Interviewer: The target is the PemK-like, MazF-like toxin of a type II toxin-antitoxin system from Pseudonocardiales: MRRGEVWHYEPVIARAGQSTTRLIVSADSINRNEALPVVYVMHVVDSDPASLLAVRIGEQGWALATEIDRPVRKRLTEKLGEATTAEMEQVDAALRAVFDV

The starting antibody Fv, numbered sequentially along each chain, is: VH: DVQLQESGPSLVKPSQTLSLTCSVTGDSIRSGFWSWIRKFPGNRLEYMGFVTSDGDTTYNPSLKSRISITRDTSKNQYYLDLNSVTTEDTATYYCANGRGEYWGQGTLVTVSA VL: DIVLTQSPATLSVTPGNSVSLSCRASQSVEEELHWYQQKSHESPRLLIKYASESLSGIPSRFSGSGSGTDFTLSINSVETEDFGMYFCQQDYGLISTFGGGTKLEIK

Co-folded model of the target and the binder:
Amino acid sequence: MRRGEVWHYEPVIARAGQSTTRLIVSADSINRNEALPVVYVMHVVDSDPASLLAVRIGEQGWALATEIDRPVRKRLTEKLGEATTAEMEQVDAALRAVFDV
Amino acid sequence: DVQLQESGPSLVKPSQTLSLTCSVTGDSIRSGFWSWIRKFPGNRLEYMGFVTSDGDTTYNPSLKSRISITRDTSKNQYYLDLNSVTTEDTATYYCANGRGEYWGQGTLVTVSA
Amino acid sequence: DIVLTQSPATLSVTPGNSVSLSCRASQSVEEELHWYQQKSHESPRLLIKYASESLSGIPSRFSGSGSGTDFTLSINSVETEDFGMYFCQQDYGLISTFGGGTKLEIK
Repeated sequence: MRRGEVWHYEPVIARAGQSTTRLIVSADSINRNEALPVVYVMHVVDSDPASLLAVRIGEQGWALATEIDRPVRKRLTEKLGEATTAEMEQVDAALRAVFDV
Repeated sequence: DVQLQESGPSLVKPSQTLSLTCSVTGDSIRSGFWSWIRKFPGNRLEYMGFVTSDGDTTYNPSLKSRISITRDTSKNQYYLDLNSVTTEDTATYYCANGRGEYWGQGTLVTVSA
Repeated sequence: DIVLTQSPATLSVTPGNSVSLSCRASQSVEEELHWYQQKSHESPRLLIKYASESLSGIPSRFSGSGSGTDFTLSINSVETEDFGMYFCQQDYGLISTFGGGTKLEIK
């Protein structure tokens, strides 16, 4: 698992209409730390939310900087793809805006 | 249907390397996680480690200096190597997919002089 | 290491009665706990995943509950085919661990 990868998330309770696609945004030092059972993600949705805090990730959808989560790594069950460098620059900007850093 | 099958020697001498193959049909090992688990005499199960879709591996710390899990995606097989075995490594060895939905039949490996 | 303690070690039951099997974790594993059945000379069979999620092809008499550190596998109206070993597995840590098992046997 690396920063910028898009993964399928297996939820505890399946809900109709809720996205099961996640973009990894935690630093790779966190992602590779065997002592940490979680990683940090943004939710990726199918519909354009028309928000400056949402970033288009190829054909995967829109990554939402306002929807951050820390799933258990093993619930990320299948790698679906990767965001481009340009897309991750936009993700970085969206995250800075959310956290005012 | 997904099927996994272990193959390899049933008898290994102490200090040698135990080498097993898991042959997978009905699914590609290029996606998902693929695991090795063993069951000791007395019904104790030990999770040994896994290989991911990216080829990354994670190993049980108790085995970390001795274990290697590799794969050959062209053959749809993945492998277990356990170095420097002792009689305490005598167990039934299973391969399984990462979700635990599909297991091989298991192969008993005895470590004996 | 996350230690899973299963109790009882052996459970004797008359077919038709219901039973509950316990699994306790040494630290929270959230919902990342799975239950397996293993009969003699067979491979483990996944019964319940993520503490309580039913699986296709598993009889509805099997159900799971719990979260955190305390988990229960329930078998309503035990049938003769249900006798064997039952294991819990935590999948919260990068390396899974298994409980010591509960043997379900005929009374």

Designer: All structures and binding changes here are computed predictions, not laboratory measurements.

Interviewer: What does light-chain L94F do in CDR-L3?

Designer: Leu94 lies against target Glu34 and Arg73, and its backbone hydrogen-bonds to Lys74. The swap is predicted to be severely damaging. No reliable binding pose emerges, perhaps because a rigid ring fits poorly among these charged residues.

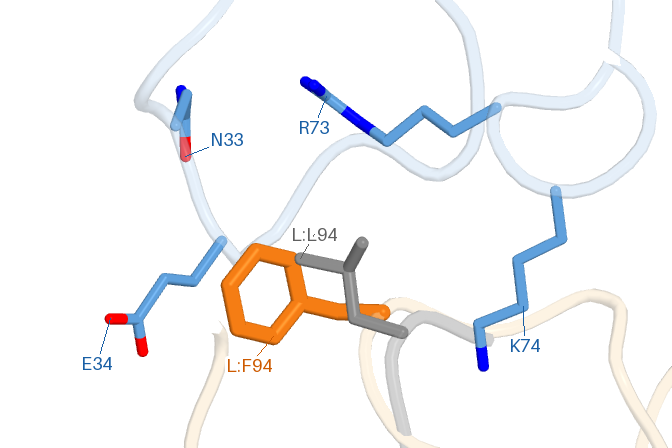
Light-chain L94F, with the old side chain gray, the new one orange, and target Glu34, Arg73 and Lys74 blue. Throughout, dashed lines are the polar contacts of just the one model drawn; some don't hold up in repeat predictions, and the text doesn't count them.

Interviewer: And heavy-chain D56F, in CDR-H2?

Designer: Asp56 only grazes target Met1. Predicted affinity decreases sharply, and the antibody's placement becomes uncertain. That faint contact does not explain the loss.

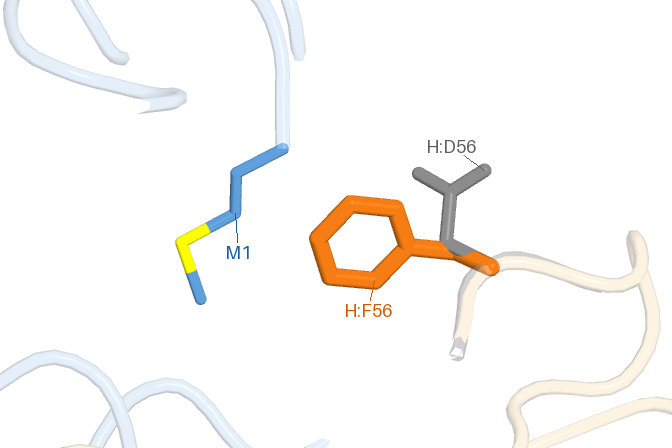
Heavy-chain D56F, overlaid on the reference pose near target Met1.

Interviewer: What about heavy-chain R99Y with light-chain D91N?

Designer: Arg99 in CDR-H3 forms a salt bridge with target Glu10, and Asp91 in CDR-L3 forms one with target Lys74. This variant is predicted to be very damaging, with no dependable pose. Removing both charges is a likely cause, though their shares cannot be separated.

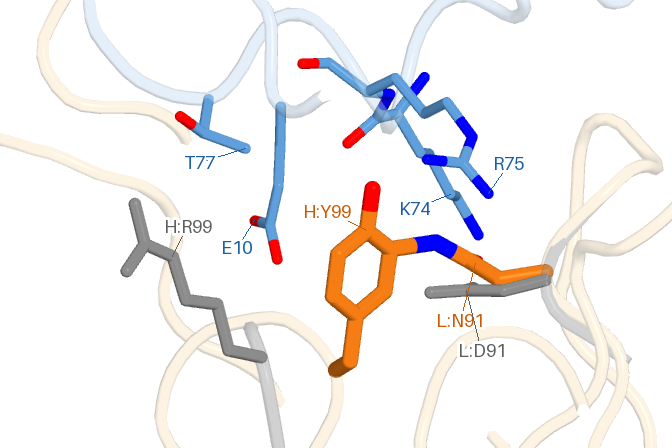
Heavy-chain R99Y and light-chain D91N, overlaid on the reference pose near target Glu10 and Lys74.

Interviewer: How do light-chain K49H and E53H fare?

Designer: Framework Lys49 pairs with target Glu10, while Glu53 in CDR-L2 has no steady partner. Predicted affinity decreases. The pose shifts, with His49 meeting target Val12 and His53 target Ile13. The heavy chain gains contacts, but these apparently cannot repay the lost salt bridges, from light-chain Lys49 and from heavy-chain Lys64 to target Glu34.

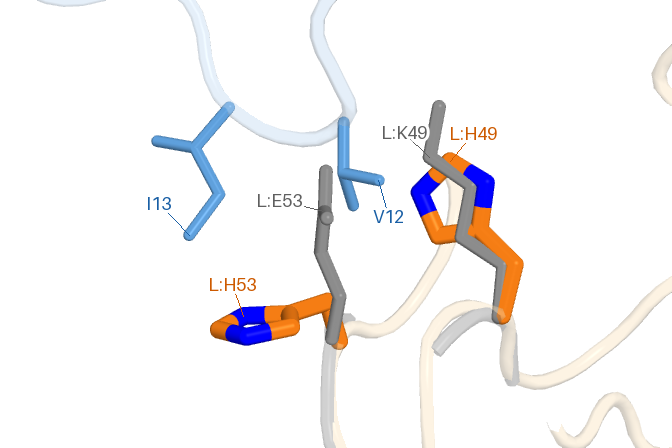
Light-chain K49H and E53H near target Val12 and Ile13, with the reference overlaid on the new pose.

Interviewer: What happens with heavy-chain G32Y and D54G?

Designer: Gly32 in CDR-H1 brushes target Thr77. Asp54 in CDR-H2 bridges to target Lys79 but sits near the like-charged Glu5. The pair is predicted to be tolerated, without gain, so the reference stays. Tyr32 rests against Thr77, while Gly54 gives up both an attraction and a repulsion, which may cancel.

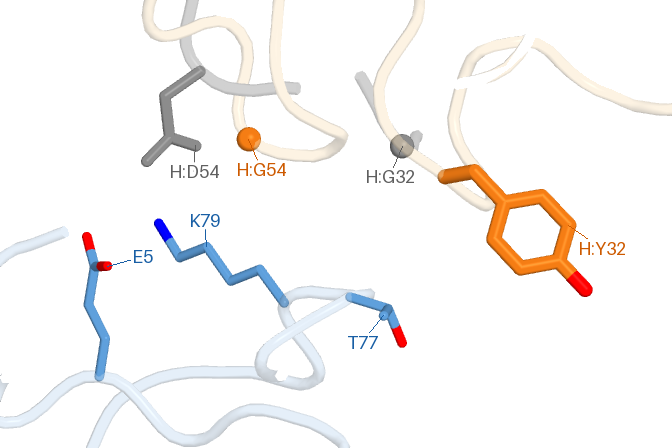
Heavy-chain G32Y and D54G with target Glu5, Thr77 and Lys79.

Interviewer: What about light-chain L94Y?

Designer: This again replaces the leucine beside target Glu34 and Arg73, and predicted affinity decreases. Tyrosine hydrogen-bonds to Glu34, but the Arg73 contact goes, as do hydrogen bonds from light-chain positions 94 and 96 to target Lys74. The ring probably disturbs the loop, with the hydroxyl offering some compensation that phenylalanine lacks.

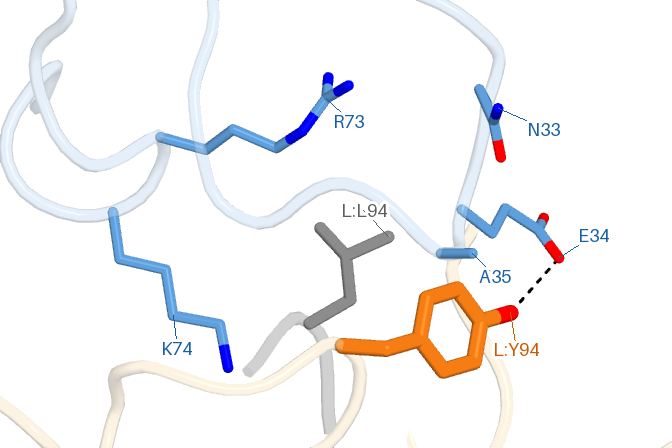
Light-chain L94Y with target Glu34, Arg73 and Lys74.

Interviewer: And heavy-chain F33G, in CDR-H1?

Designer: Phe33 lightly contacts target Trp7 and Leu76. The swap is predicted to be damaging and leaves the pose unresolved. Glycine may loosen the loop or remove bulk that supports it.

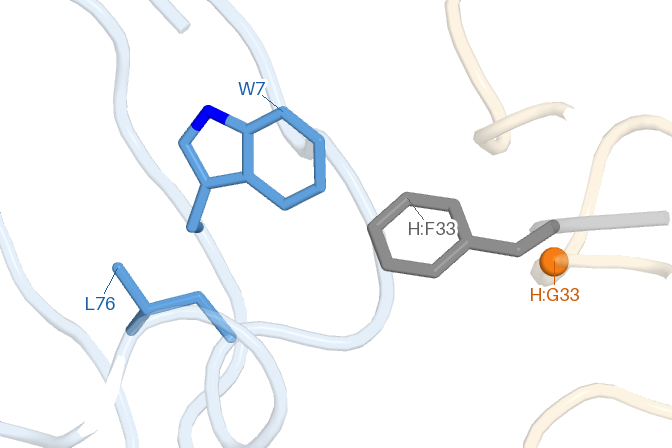
Heavy-chain F33G with target Trp7 and Leu76.

Interviewer: What does heavy-chain F33Y do alongside light-chain L94D?

Designer: The phenylalanine skims target Trp7 and Leu76, and the leucine meets Glu34 and Arg73. Predicted affinity increases, making this variant the reference. Tyr33 lies against target Lys74 and hydrogen-bonds to the Leu76 backbone. Asp94 forms a salt bridge with target Arg73 and keeps the backbone bond to Lys74. Both add plausible polar interactions, so neither gets sole credit.

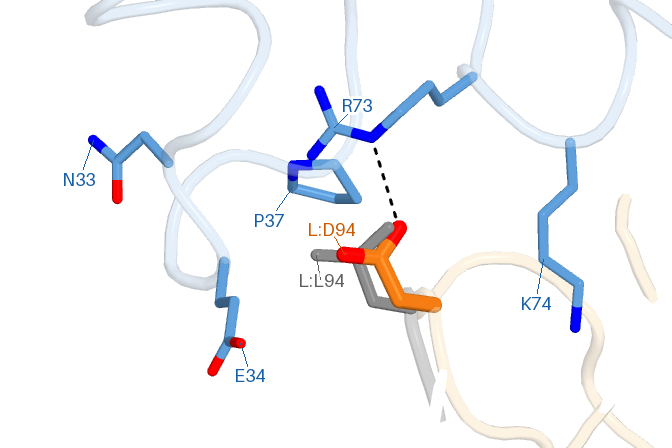
Light-chain L94D with target Glu34, Arg73 and Lys74.

Interviewer: From there, what about light-chain D94T and S96W?

Designer: Asp94 holds that bridge to target Arg73, and Ser96, also in CDR-L3, hydrogen-bonds to target Lys74. Predicted affinity falls steeply, and no trustworthy pose remains. Threonine lacks the charge, and tryptophan may crowd Lys74.

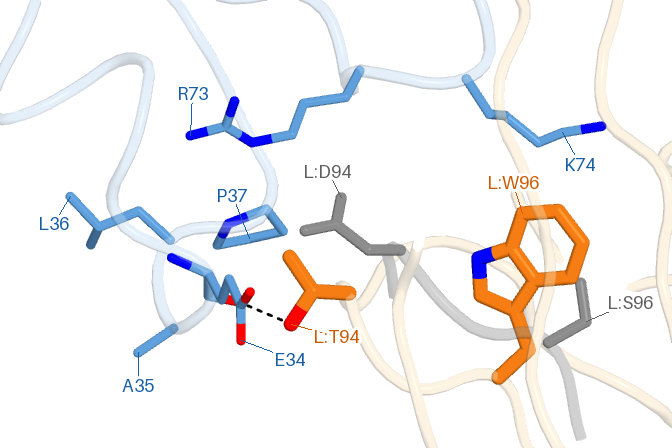
Light-chain D94T and S96W with target Glu34, Pro37, Arg73 and Lys74.

Interviewer: How about heavy-chain G98N and R99F, in CDR-H3?

Designer: Gly98 has no consistent contact, and Arg99 now only brushes target Glu10. Together the swaps are predicted to be damaging. Asn98 grazes target Thr77, and Phe99 lies against Glu10 and Thr77, while light-chain Tyr50 loses its hydrogen bond to Glu10. A nonpolar ring is probably a poor neighbour for that carboxylate.

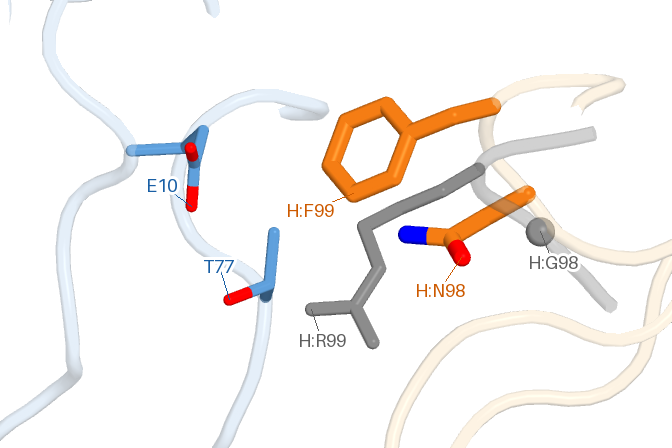
Heavy-chain G98N and R99F with target Glu10 and Thr77.

Interviewer: And heavy-chain D54G with light-chain D94Y?

Designer: Asp54 sits near target Glu5, while Asp94 engages target Arg73 and Lys74. A large decrease in affinity is predicted, without a settled pose. Position 94 is the likelier culprit, since tyrosine there is already unfavorable alone and D54G appears in a tolerated pair.

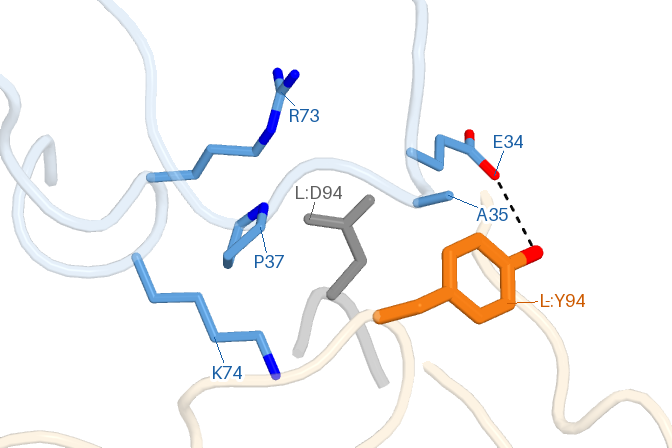
Light-chain D94Y with target Glu34, Arg73 and Lys74.

Interviewer: What comes of heavy-chain S31K with light-chain E53V?

Designer: Ser31 in CDR-H1 hydrogen-bonds to target Glu78, and Glu53 skims target Val12 and Ile13. The variant is predicted to be advantageous and becomes the reference. Lys31 rests against Glu78, and Val53 just reaches Val12. Heavy-chain Ser53 gains a hydrogen bond to the target's Lys79 backbone, and heavy-chain Arg99 settles against target Glu10. Lysine may suit its acidic neighbour even without a salt bridge, and valine its hydrophobic one, but neither effect is isolated.

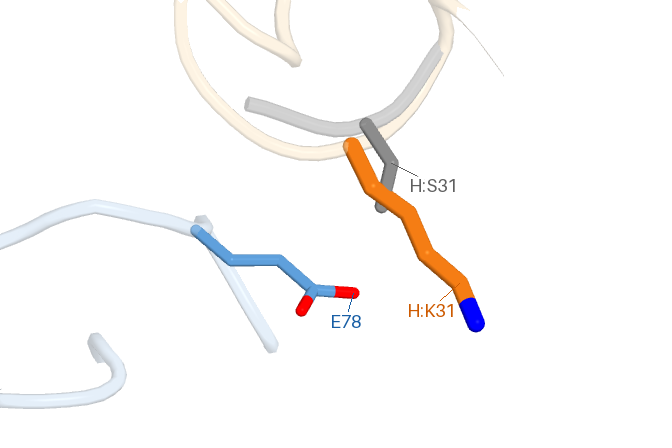
Heavy-chain S31K with target Glu78.

Interviewer: What does light-chain G93L do in CDR-L3?

Designer: Gly93 makes faint contact with target Pro37 and Lys74. Predicted affinity is essentially unchanged, and the reference stays. Leucine lies against Pro37 and other contacts appear, but heavy-chain Gly32, Tyr33 and Ser53 lose hydrogen bonds to the target's backbone, plausibly offsetting the gains.

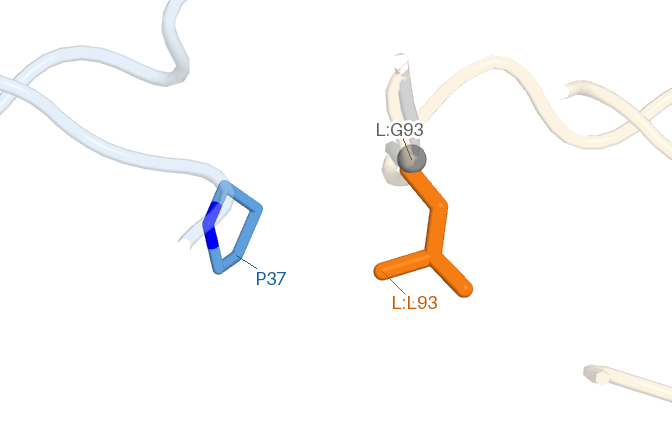
Light-chain G93L with target Pro37.

Interviewer: And next door, light-chain Y92F?

Designer: Tyr92 sits against target Pro37 and Val72. The swap is predicted to be tolerated but is not carried forward. Phenylalanine keeps both contacts, suggesting that the ring matters more than the hydroxyl. Some contacts elsewhere go, including those of light-chain Lys49 and Tyr50 with target Glu10, at little apparent cost.

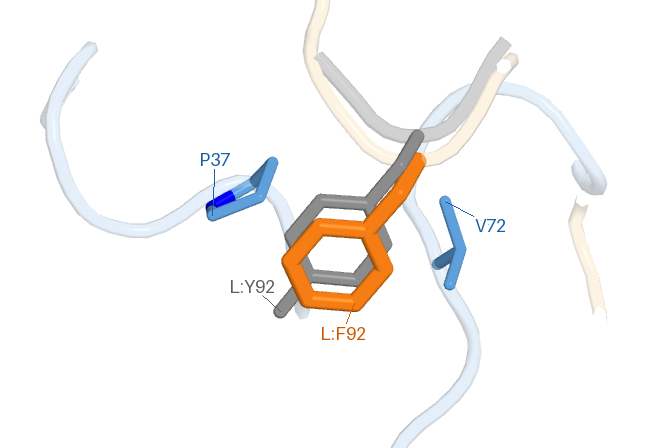
Light-chain Y92F with target Pro37 and Val72.

Interviewer: What about heavy-chain Y33L with light-chain D91Y?

Designer: Tyr33 bonds to the target's Leu76 backbone, and Asp91 pairs with target Lys74. This is predicted to be highly damaging, with no credible pose. Leucine cannot supply that hydrogen bond, nor tyrosine the charge, and either loss could be responsible.

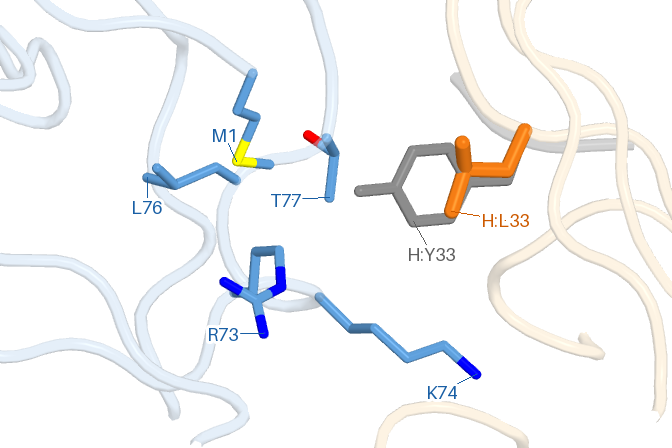
Heavy-chain Y33L, overlaid on the reference pose near target Lys74, Leu76 and Thr77.

Interviewer: How does light-chain G93M fare?

Designer: It replaces the glycine that grazes target Pro37 and Lys74. Predicted affinity increases, and this becomes the reference. Methionine reaches both target Ala35 and Pro37. Heavy-chain Ser53 loses its bond to the target's backbone, but heavy-chain Gly32 and Tyr33 keep theirs. An unbranched, flexible side chain may fill this space with less disturbance than leucine.

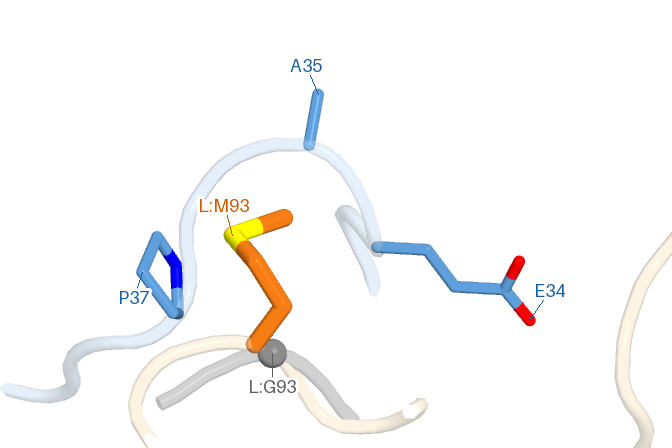
Light-chain G93M with target Glu34, Ala35 and Pro37.

Interviewer: What happens with light-chain E30G and Y50A?

Designer: Glu30 in CDR-L1 forms a salt bridge with target Arg70, and Tyr50 in CDR-L2 covers target Val12 and Arg75. Predicted affinity decreases. Gly30 has no lasting contact and Ala50 retains only Val12, so lost charge pairing and lost surface may both contribute.

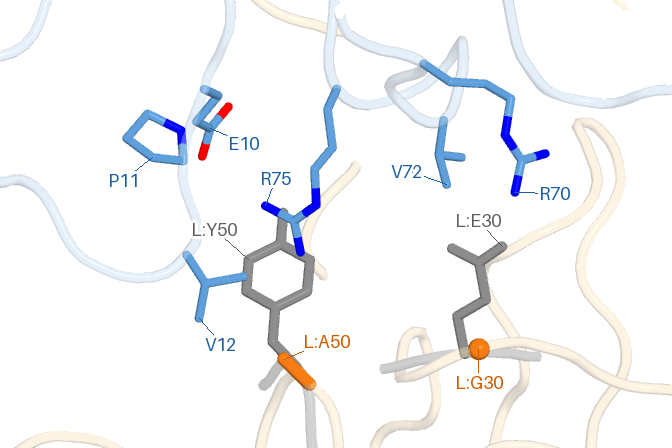
Light-chain E30G and Y50A with target Val12, Arg70 and Arg75.

Interviewer: Which design comes out best overall?

Designer: The one carrying heavy-chain S31K and F33Y with light-chain E53V, G93M and L94D. Its predicted affinity is far above that of the start, and its interface is modelled with confidence. Its sequence is: VH: DVQLQESGPSLVKPSQTLSLTCSVTGDSIRKGYWSWIRKFPGNRLEYMGFVTSDGDTTYNPSLKSRISITRDTSKNQYYLDLNSVTTEDTATYYCANGRGEYWGQGTLVTVSA VL: DIVLTQSPATLSVTPGNSVSLSCRASQSVEEELHWYQQKSHESPRLLIKYASVSLSGIPSRFSGSGSGTDFTLSINSVETEDFGMYFCQQDYMDISTFGGGTKLEIK

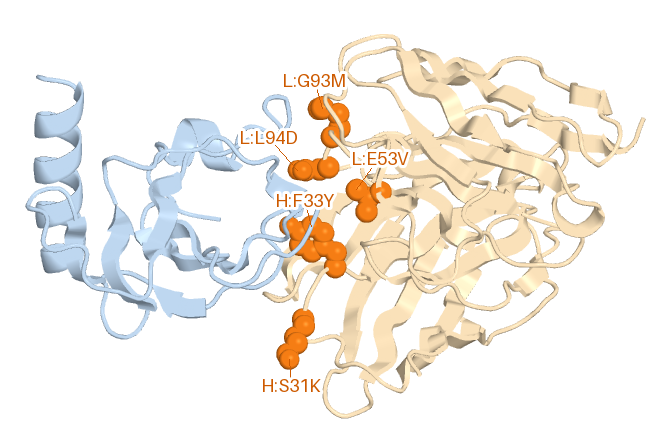
The whole final complex, with the target pale blue, the binder pale orange, and side chains that differ from the start as orange spheres.

Interviewer: So what does this target want from a binder?

Designer: The predictions favor acidic light-chain residues facing the target's basic stretch: Glu30 for Arg70, Asp94 for Arg73, Asp91 for Lys74 and Glu32 for Arg75. Target Lys74 looks central, also receiving hydrogen bonds from light-chain Ser96 and the Asp94 backbone.

Around these charges, they favor hydrophobic contact from the light chain: flexible Met93 over target Ala35 and Pro37, tyrosine or phenylalanine at 92 against target Pro37 and Val72, and Tyr50 and Val53 by target Val12. On the heavy chain, Tyr33 and Gly32 hydrogen-bond to the target's backbone at Leu76 and Thr77, while Lys31 lies beside target Glu78.

They argue against aromatic rings at light-chain 94, glycine at heavy-chain 33 and phenylalanine at heavy-chain 56. Replacing light-chain Asp91, enlarging light-chain Ser96, trimming light-chain Glu30 and Tyr50, or making heavy-chain 99 aromatic also looks unfavorable, though that evidence comes only from paired swaps.